Side-chain replacements in an antibody Fv modelled against NapD

An aspartate in a short loop between a helix and a strand marked the chosen site on the bacterial chaperone NapD. On one side of it lay an alanine-rich helical face and a nonpolar patch, and on the other an exposed strand edge.

The target sequence was: MDISGLIIDTQEGAMDRVAAAVAALDGVEILRTVEPSRLLALVEADGIDPSMQLTEQIWAIPGVAAINLTCHYHDVEGDDDRRAGGAASLVDRIAPGRR

The starting Fv was: VH: QVQLVQSGAEVKKPGSSVKVSCKASGGSITYEVIGWVRQAPGQGLEWVGSVIPFFDIANYARKFQGRVTITADKSSNIAYMELTSLRFEDTAVYYCARVQVTKDSGGRYKKSAAMDVWGQGTTVTVSS VL: QSALTQPPSASGSPGQSVTISCTGTYNDVRLLKYVSWYQQHAGKVPKLMIFEVSKRPSGVPDRFSGSKSGNTASLTVSGLQAEDEADYYCSSLGKTKSDQVFGGGTKLTVL

The predicted pose of the binder on its target:
């Protein structure tokens, strides 16, 4: 399981359309918008390849100007005790209002 | 104002296929989520699946996986649902609907599960 | 079987209030996060009455209200009128936000 925090910068006037398209994707949640043209998003995917595919799909949306990774968490297979705790801690760091 | 108009009623034999269309007017479906819901006679609503036309991504309820294909043609503004290997229990009214993406007061955009615009329904009857 | 359970019927007299429940069949904090309610008159298409637990679309009277407590969502119809006689369905997200589940429906009768 991969969890990534993204900052998505949009062209002026494109934020609402880009936000709607991004929010429709499975594994992507917009945590907040920063007017006039910035989105903070959380990407959760089952591995690095699906995570990269989601990021590529976000890049394809007309009006996306930049995507910056703020953090990345990759869960270690075969260690169930650390997986849940690590994912929760990452979410608290990138989206503290989310709990 | 988006409106959804569906293709007409179909009568099909068991083992055949049906393809229902859902044409949008008053707005583009390109960045929307189009869902499909069915209702057998005297029964409740049942989720079939959805498509996001811009990404060409479809998702299907587990019950229909392997028998349903949901697509969209962005240029004609039409979504399609095709169901194959028809059985008598597939007799139902099939609806398309737009799935809401909403912005809350905190600036969050979310897919809320809600379907705010519905097509008129397409009756599919599977009969020998 | 659906992940959401509704009573098969409910009834009330004109002017009274009726509450229809929608209970998750398993405890998952995500199951009832985005509950919607639909009204369907016989032979008609469903109409969205409530979304996101408690929000009303434009044009839906405020006598329709939604709430949630624990593992149960509720639709309350106050000031019951004859035209409120219909089937009512709850829905929510399934395991992913591209998946949905419906309750079995409740037939509301106005006495």
């Amino acid at each position: 399981m991969d969890i990534s925090g993204l900052i998505i910068d949009t062209q002026e006037g494109a934020m609402d359309r880009v936000a709607a398209a991004v929010a429709a994707l499975d594994g992507v949640e917009i945590l907040r918008t920063v007017e006039p043209s910035r989105l903070l998003a959380l990407v959760e995917a089952d591995g690095i390849d699906p995570s990269m595919q989601l990021t590529e799909q976000i890049w394809a949306i007309p009006g996306v100007a930049a995507i910056n990774l703020t953090c990345h968490y990759h869960d270690v297979e075969g260690d169930d005790d650390r997986r849940a705790g690590g994912a929760a801690s990452l979410v608290d760091r990138i989206a503290p209002g989310r709990r | 104002q988006v409106q959804l108009v569906q293709s007409g009623a179909e009568v099909k034999k068991p083992g055949s296929s049906v393809k229902v269309s859902c044409k949008a007017s008053g707005g583009s479906i390109t960045y929307e989520v189009i869902g499909w819901v069915r209702q057998a006679p005297g029964q409740g609503l049942e989720w079939v699946g959805s498509v996001i036309p811009f990404f060409d991504i479809a998702n299907y309820a587990r019950k229909f996986q392997g028998r349903v294909t949901i697509t969209a043609d962005k240029s004609s503004n039409i979504a399609y649902m095709e169901l194959t290997s028809l059985r008598f229990e597939d007799t139902a009214v099939y609806y398309c609907a737009r799935v809401q993406v909403t912005k809350d007061s905190g600036g969050r955009y979310k897919k809320s599960a809600a379907m705010d615009v519905w097509g008129q329904g397409t009756t599919v009857t599977v009969s020998s | 079987q659906s992940a959401l359970t509704q009573p098969p019927s409910a009834s009330g007299s004109p002017g009274q209030s009726v509450t229809i429940s929608c209970t998750g069949t398993y405890n998952d904090v995500r199951l009832l996060k985005y509950v919607s309610w639909y009204q369907q008159h016989a032979g008609k298409v469903p109409k969205l009455m409530i979304f996101e637990v408690s929000k009303r679309p434009s044009g839906v009277p405020d006598r329709f209200s939604g709430s949630k407590s624990g593992n149960t969502a509720s639709l309350t119809v106050s000031g019951l009128q004859a035209e409120d006689e219909a089937d009512y369905y709850c829905s929510s997200l399934g395991k992913t936000k591209s998946d949905q589940v419906f309750g079995g429906g409740t037939k509301l009768t106005v006495l």

Residues were numbered sequentially along each chain. Nothing was measured in the laboratory; all structures and outcomes came from a predictive model.

Initially, light-chain CDR-L3 hydrogen-bonded to that aspartate, NapD D26. Heavy-chain CDR-H2 covered the patch around target L25, I61 and P62, while CDR-H3 stretched from target D16 in the helix to I30 and T33 in the strand. Each candidate was compared with the baseline, the best design up to that point.

The first candidate carried light-chain S98G in CDR-L3, and its predicted binding was much stronger. Serine had hydrogen-bonded to NapD D26 through both side chain and backbone, whereas glycine kept only the backbone bond. Light-chain T96 also released D26, and heavy-chain N59 engaged it instead. Glycine's flexibility may have let the surrounding loops settle more favourably. This design became the baseline.

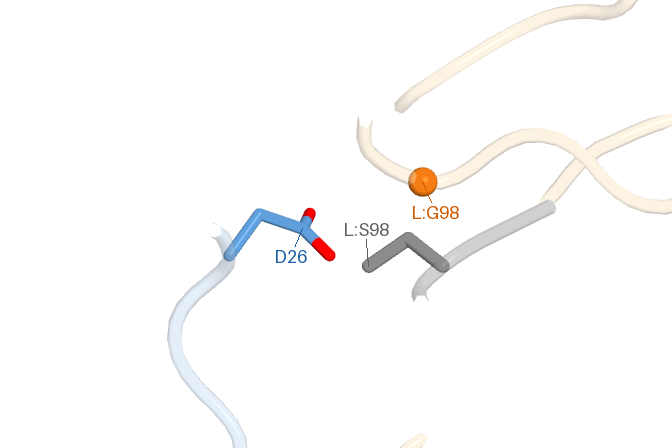
Light-chain S98G is shown beside NapD D26, with the old side chain gray, the new residue orange and the target blue. The close-ups each come from a single predicted structure, whose polar contacts are dashed; the text follows the consensus of the predictions, so the two can differ.

Heavy-chain R108Y, in CDR-H3, was expected to reduce affinity greatly. Arginine had rested against NapD L31, close to the like charge of target R98. Tyrosine touched both without that repulsion, but neighbouring heavy-chain Y109 lost contact with target T33, suggesting that the ring disturbed the loop.

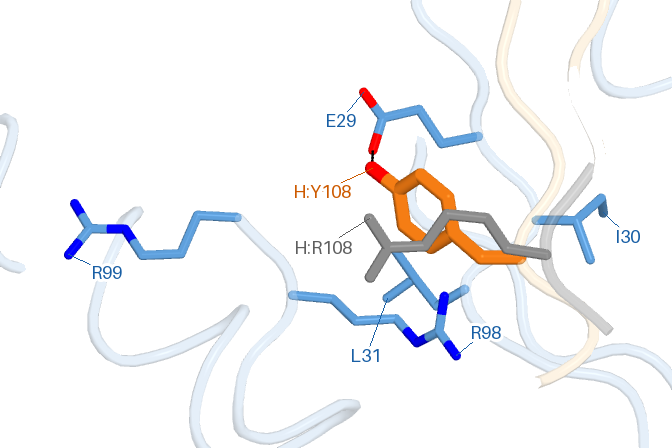
Heavy-chain R108Y is shown with NapD E29, L31 and R98.

With light-chain K97Q in CDR-L3, predicted binding was far weaker. Glutamine stayed against NapD D26 but lacked the lysine's hydrogen bond to the backbone of target E44. The shorter, neutral amide may have been a poor match for this acidic corner.

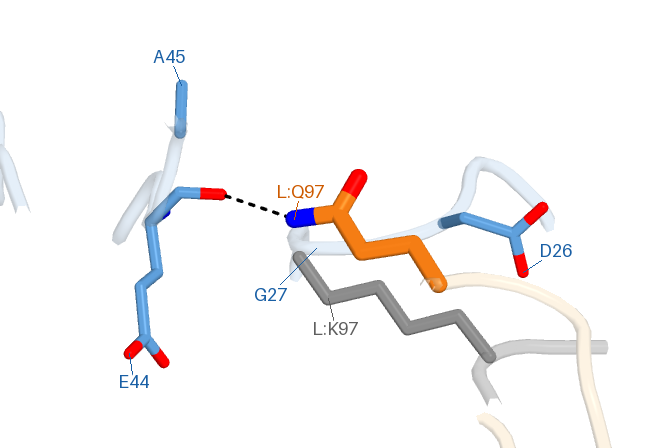
Light-chain K97Q appears beside NapD D26, G27 and E44.

Replacing heavy-chain Y109 in CDR-H3 with glycine (Y109G) sharply lowered the expected affinity. The tyrosine had hydrogen-bonded to NapD D16, lain against target A19, A20, I30 and T33, and paired its backbone with that of I30. The variant could not be placed reliably, consistent with the loss of an anchor between helix and strand.

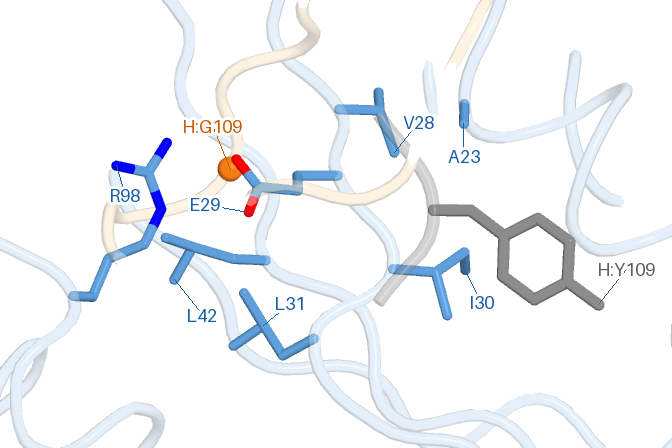
Heavy-chain Y109G is laid onto the earlier pose, near NapD A23, E29 and I30.

Heavy-chain Y109F gave much weaker predicted binding and no dependable model of the complex. Because phenylalanine lacks only the hydroxyl of tyrosine, the result suggested that the hydrogen bond to NapD D16 mattered and that a ring alone was insufficient.

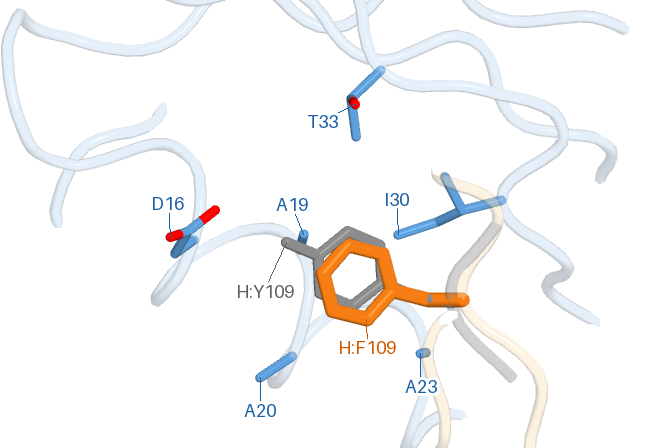
Heavy-chain Y109F is drawn with NapD D16, A19, A20 and I30.

The next candidate combined heavy-chain Y31N in CDR-H1 with heavy-chain Y109A, and its computed affinity fell steeply. Y31 had touched NapD R17, A21 and P62. With both rings removed, the binding geometry was uncertain. Earlier results made position 109 a plausible cause, although the effects could not be separated.

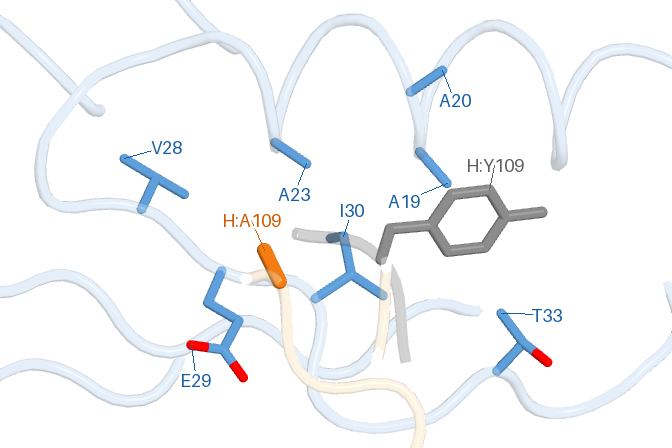
Heavy-chain Y109A is superimposed on the earlier pose, beside NapD A19, A20, I30 and T33.

For heavy-chain R108Q, modelled binding was far weaker. No trustworthy arrangement emerged to show what became of the arginine's contact with NapD L31. As with tyrosine, removing the positive charge near target R98 was evidently not enough.

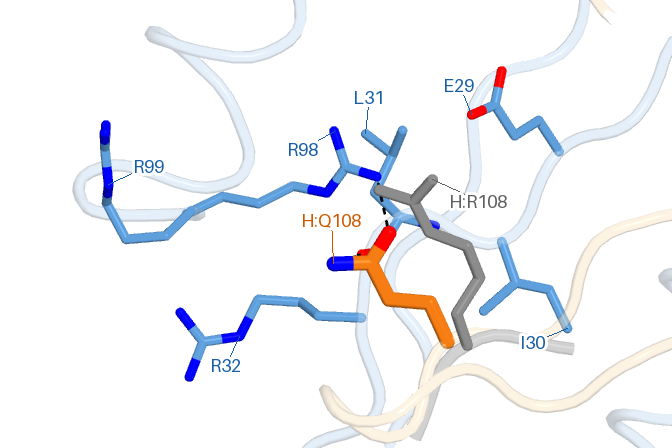
Heavy-chain R108Q is shown near NapD L31, R32 and R98.

Heavy-chain R108G was expected to enhance affinity. Glycine only grazed NapD I30, L31 and R32, but adjacent heavy-chain G107 gained a backbone-to-backbone hydrogen bond with target T33. In CDR-L1, light-chain K33 formed a salt bridge to target E29, and light-chain Y34 hydrogen-bonded to it. Given the tyrosine and glutamine results, the benefit probably came from shedding the side chain, which could let the loop fit along the strand. The replacement joined light-chain S98G in the baseline.

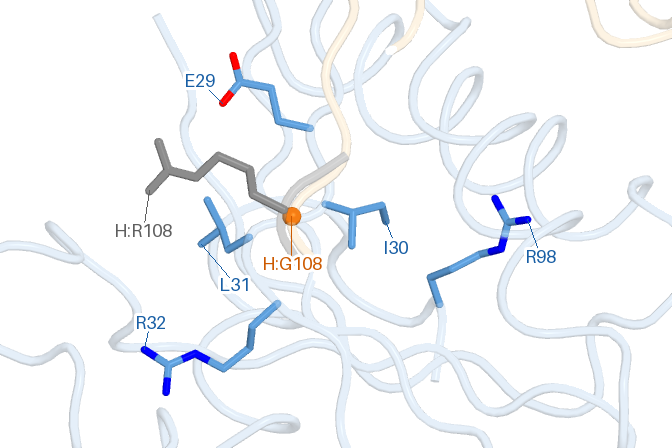
Heavy-chain R108G appears alongside NapD E29, I30, L31 and R32.

Pairing heavy-chain F54Y in CDR-H2 with light-chain K97I weakened predicted binding. Phenylalanine had covered NapD A60, I61 and P62, whereas tyrosine met only I61. Isoleucine kept the lysine's contact with target D26 and added E44 and D46. Despite further gains elsewhere, the bond between heavy-chain G107 and target T33 disappeared. Neither replacement could be blamed alone, and neither was kept.

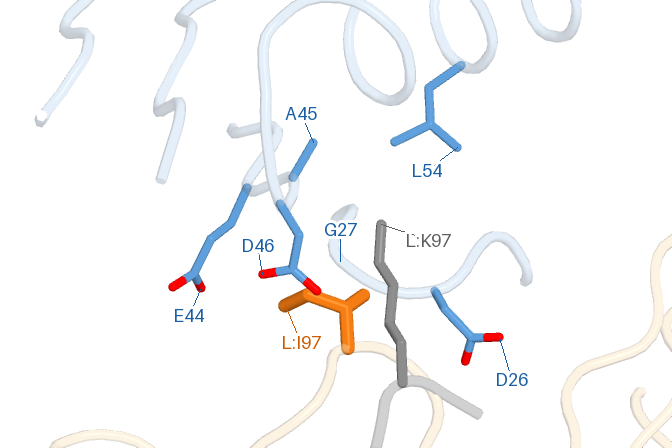
Light-chain K97I is drawn with NapD D26, E44 and D46.

Light-chain K97H left the expected affinity essentially unchanged. In this baseline the lysine simply lay against NapD D26; histidine instead met target G27 and E44 and hydrogen-bonded to the E44 backbone. Heavy-chain Y31 meanwhile lost contact with target R17. These shifts may have offset one another, and lysine was retained.

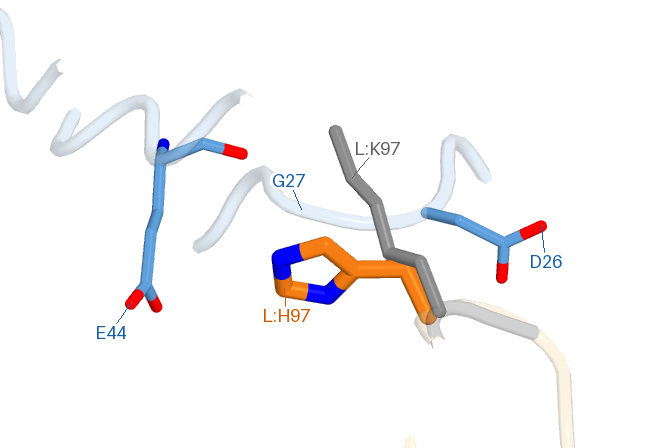
Light-chain K97H is shown near NapD D26, G27 and E44, with the old binder laid onto the new pose.

When heavy-chain I57N in CDR-H2 accompanied heavy-chain V101R in CDR-H3, predicted binding became much weaker. I57 had only skimmed NapD L25 and Q57, while V101 had sat on target A20, A23 and A24. The variant had no reliable placement. A long, charged arginine seemed ill suited to that alanine surface, but its effect was not isolated.

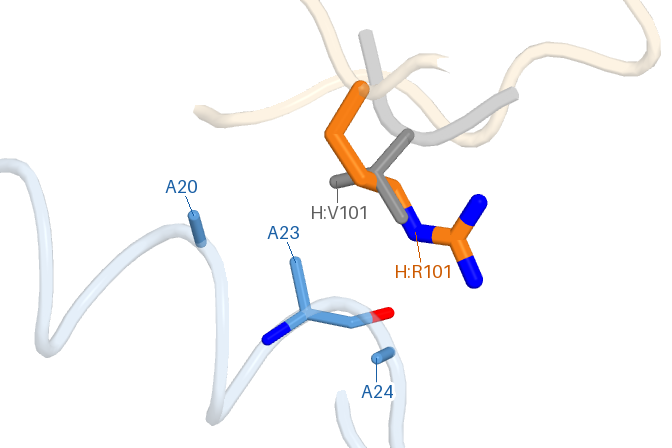
Heavy-chain V101R is shown with NapD A20, A23 and A24.

Heavy-chain F54L and F55L, made together in CDR-H2, produced stronger predicted binding. L54 retained NapD I61 and P62 but gave up A60, while L55 retained target L25 and I61 and exchanged Q57 for A60. Heavy-chain I52 now reached target L25, and heavy-chain I57 closed on target Q57. The smaller leucines may have seated the whole loop more snugly on the nonpolar patch. Both were carried forward, their separate contributions unknown.

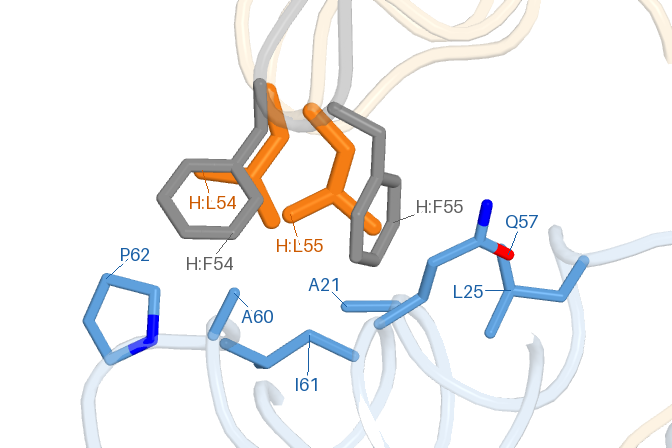
Heavy-chain F54L and F55L appear with NapD L25, Q57, A60, I61 and P62.

Heavy-chain G108K brought a large drop in expected affinity. Where glycine had scarcely met the strand, lysine contacted NapD L31 and formed a salt bridge with target E29. However, heavy-chain G107 lost its bond to target T33. That backbone pairing apparently mattered more than the added side-chain contacts.

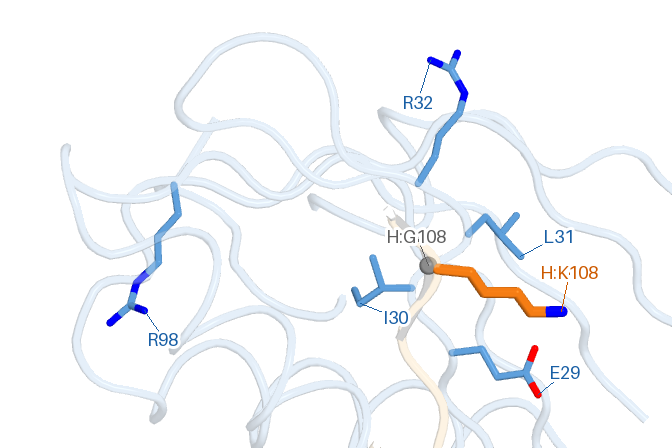
Heavy-chain G108K is drawn beside NapD E29, L31 and R98.

With heavy-chain L54K, computed binding was far weaker. Lysine kept the leucine's contact with NapD P62 but lost I61, and heavy-chain L55 parted from target A60. The nonpolar patch probably offered little compensation for taking a charged group out of water.

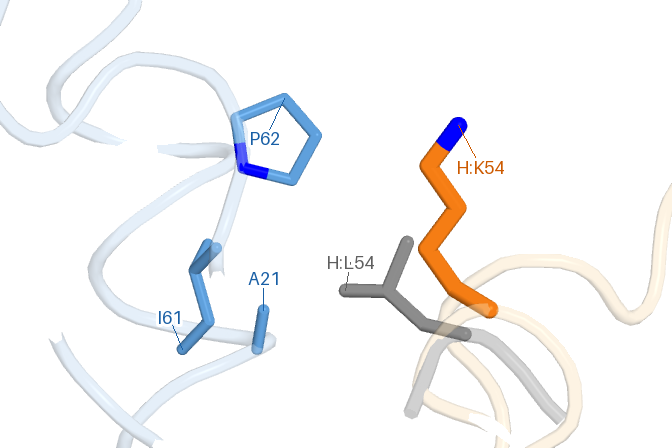
Heavy-chain L54K is shown near NapD A21, I61 and P62.

Heavy-chain I57L made no appreciable difference to predicted binding. Both isomers leaned on NapD Q57, suggesting that the position of the side-chain branch mattered little. Isoleucine remained in the baseline.

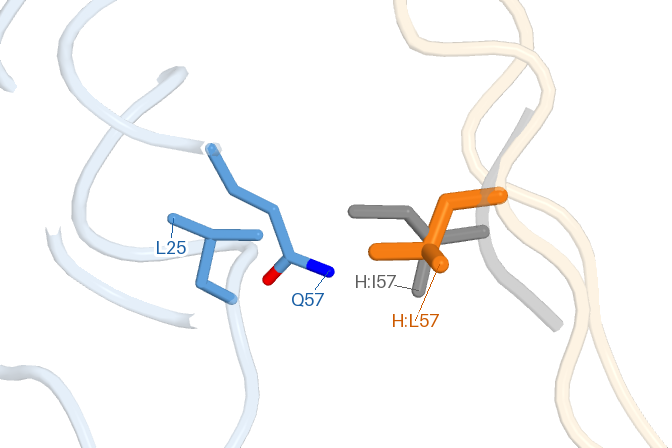
Heavy-chain I57L appears beside NapD L25 and Q57.

Heavy-chain K110S, in CDR-H3, was expected to reduce affinity. Lysine had lain along NapD E29, which serine hardly reached, and light-chain Y34 lost its hydrogen bond to the same glutamate. The lysine's length, and perhaps its charge, may have helped organise this contact.

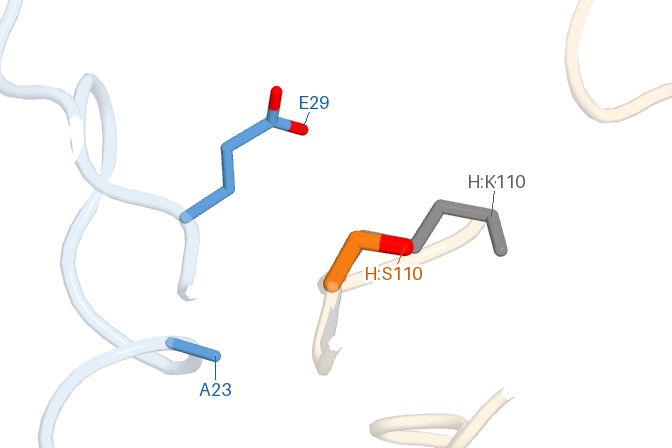
Heavy-chain K110S is drawn with NapD A23 and E29.

The best design overall combined light-chain S98G with heavy-chain F54L, F55L and R108G. Its interface was modelled with confidence, and its predicted binding was much stronger than that of the starting Fv.

Its sequence was: VH: QVQLVQSGAEVKKPGSSVKVSCKASGGSITYEVIGWVRQAPGQGLEWVGSVIPLLDIANYARKFQGRVTITADKSSNIAYMELTSLRFEDTAVYYCARVQVTKDSGGGYKKSAAMDVWGQGTTVTVSS VL: QSALTQPPSASGSPGQSVTISCTGTYNDVRLLKYVSWYQQHAGKVPKLMIFEVSKRPSGVPDRFSGSKSGNTASLTVSGLQAEDEADYYCSSLGKTKGDQVFGGGTKLTVL

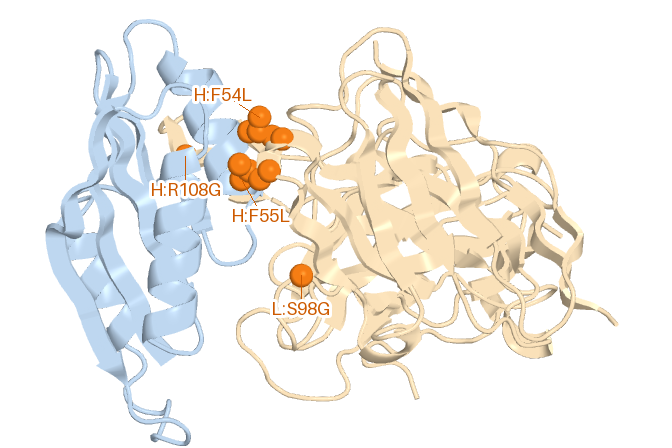
The whole final complex is shown with NapD pale blue, the Fv pale orange and the replaced side chains as orange spheres.

Taken together, the predictions favoured a tyrosine at heavy-chain 109, spanning NapD's helix and strand with its hydroxyl on target D16. They preferred glycine at heavy-chain 108, beside the backbone pairing with target T33, and at light-chain 98, next to target D26. The nonpolar surfaces were best served by paired leucines at heavy-chain 54 and 55, with valine retained at 101 and either isoleucine or leucine at 57. Lysine suited heavy-chain 110 near target E29, while lysine or histidine suited light-chain 97. The models argued against trimming heavy-chain Y109 or K110, placing a positive charge at heavy-chain 54, using glutamine at light-chain 97, or putting a long or bulky side chain at heavy-chain 108, even one that offered a salt bridge.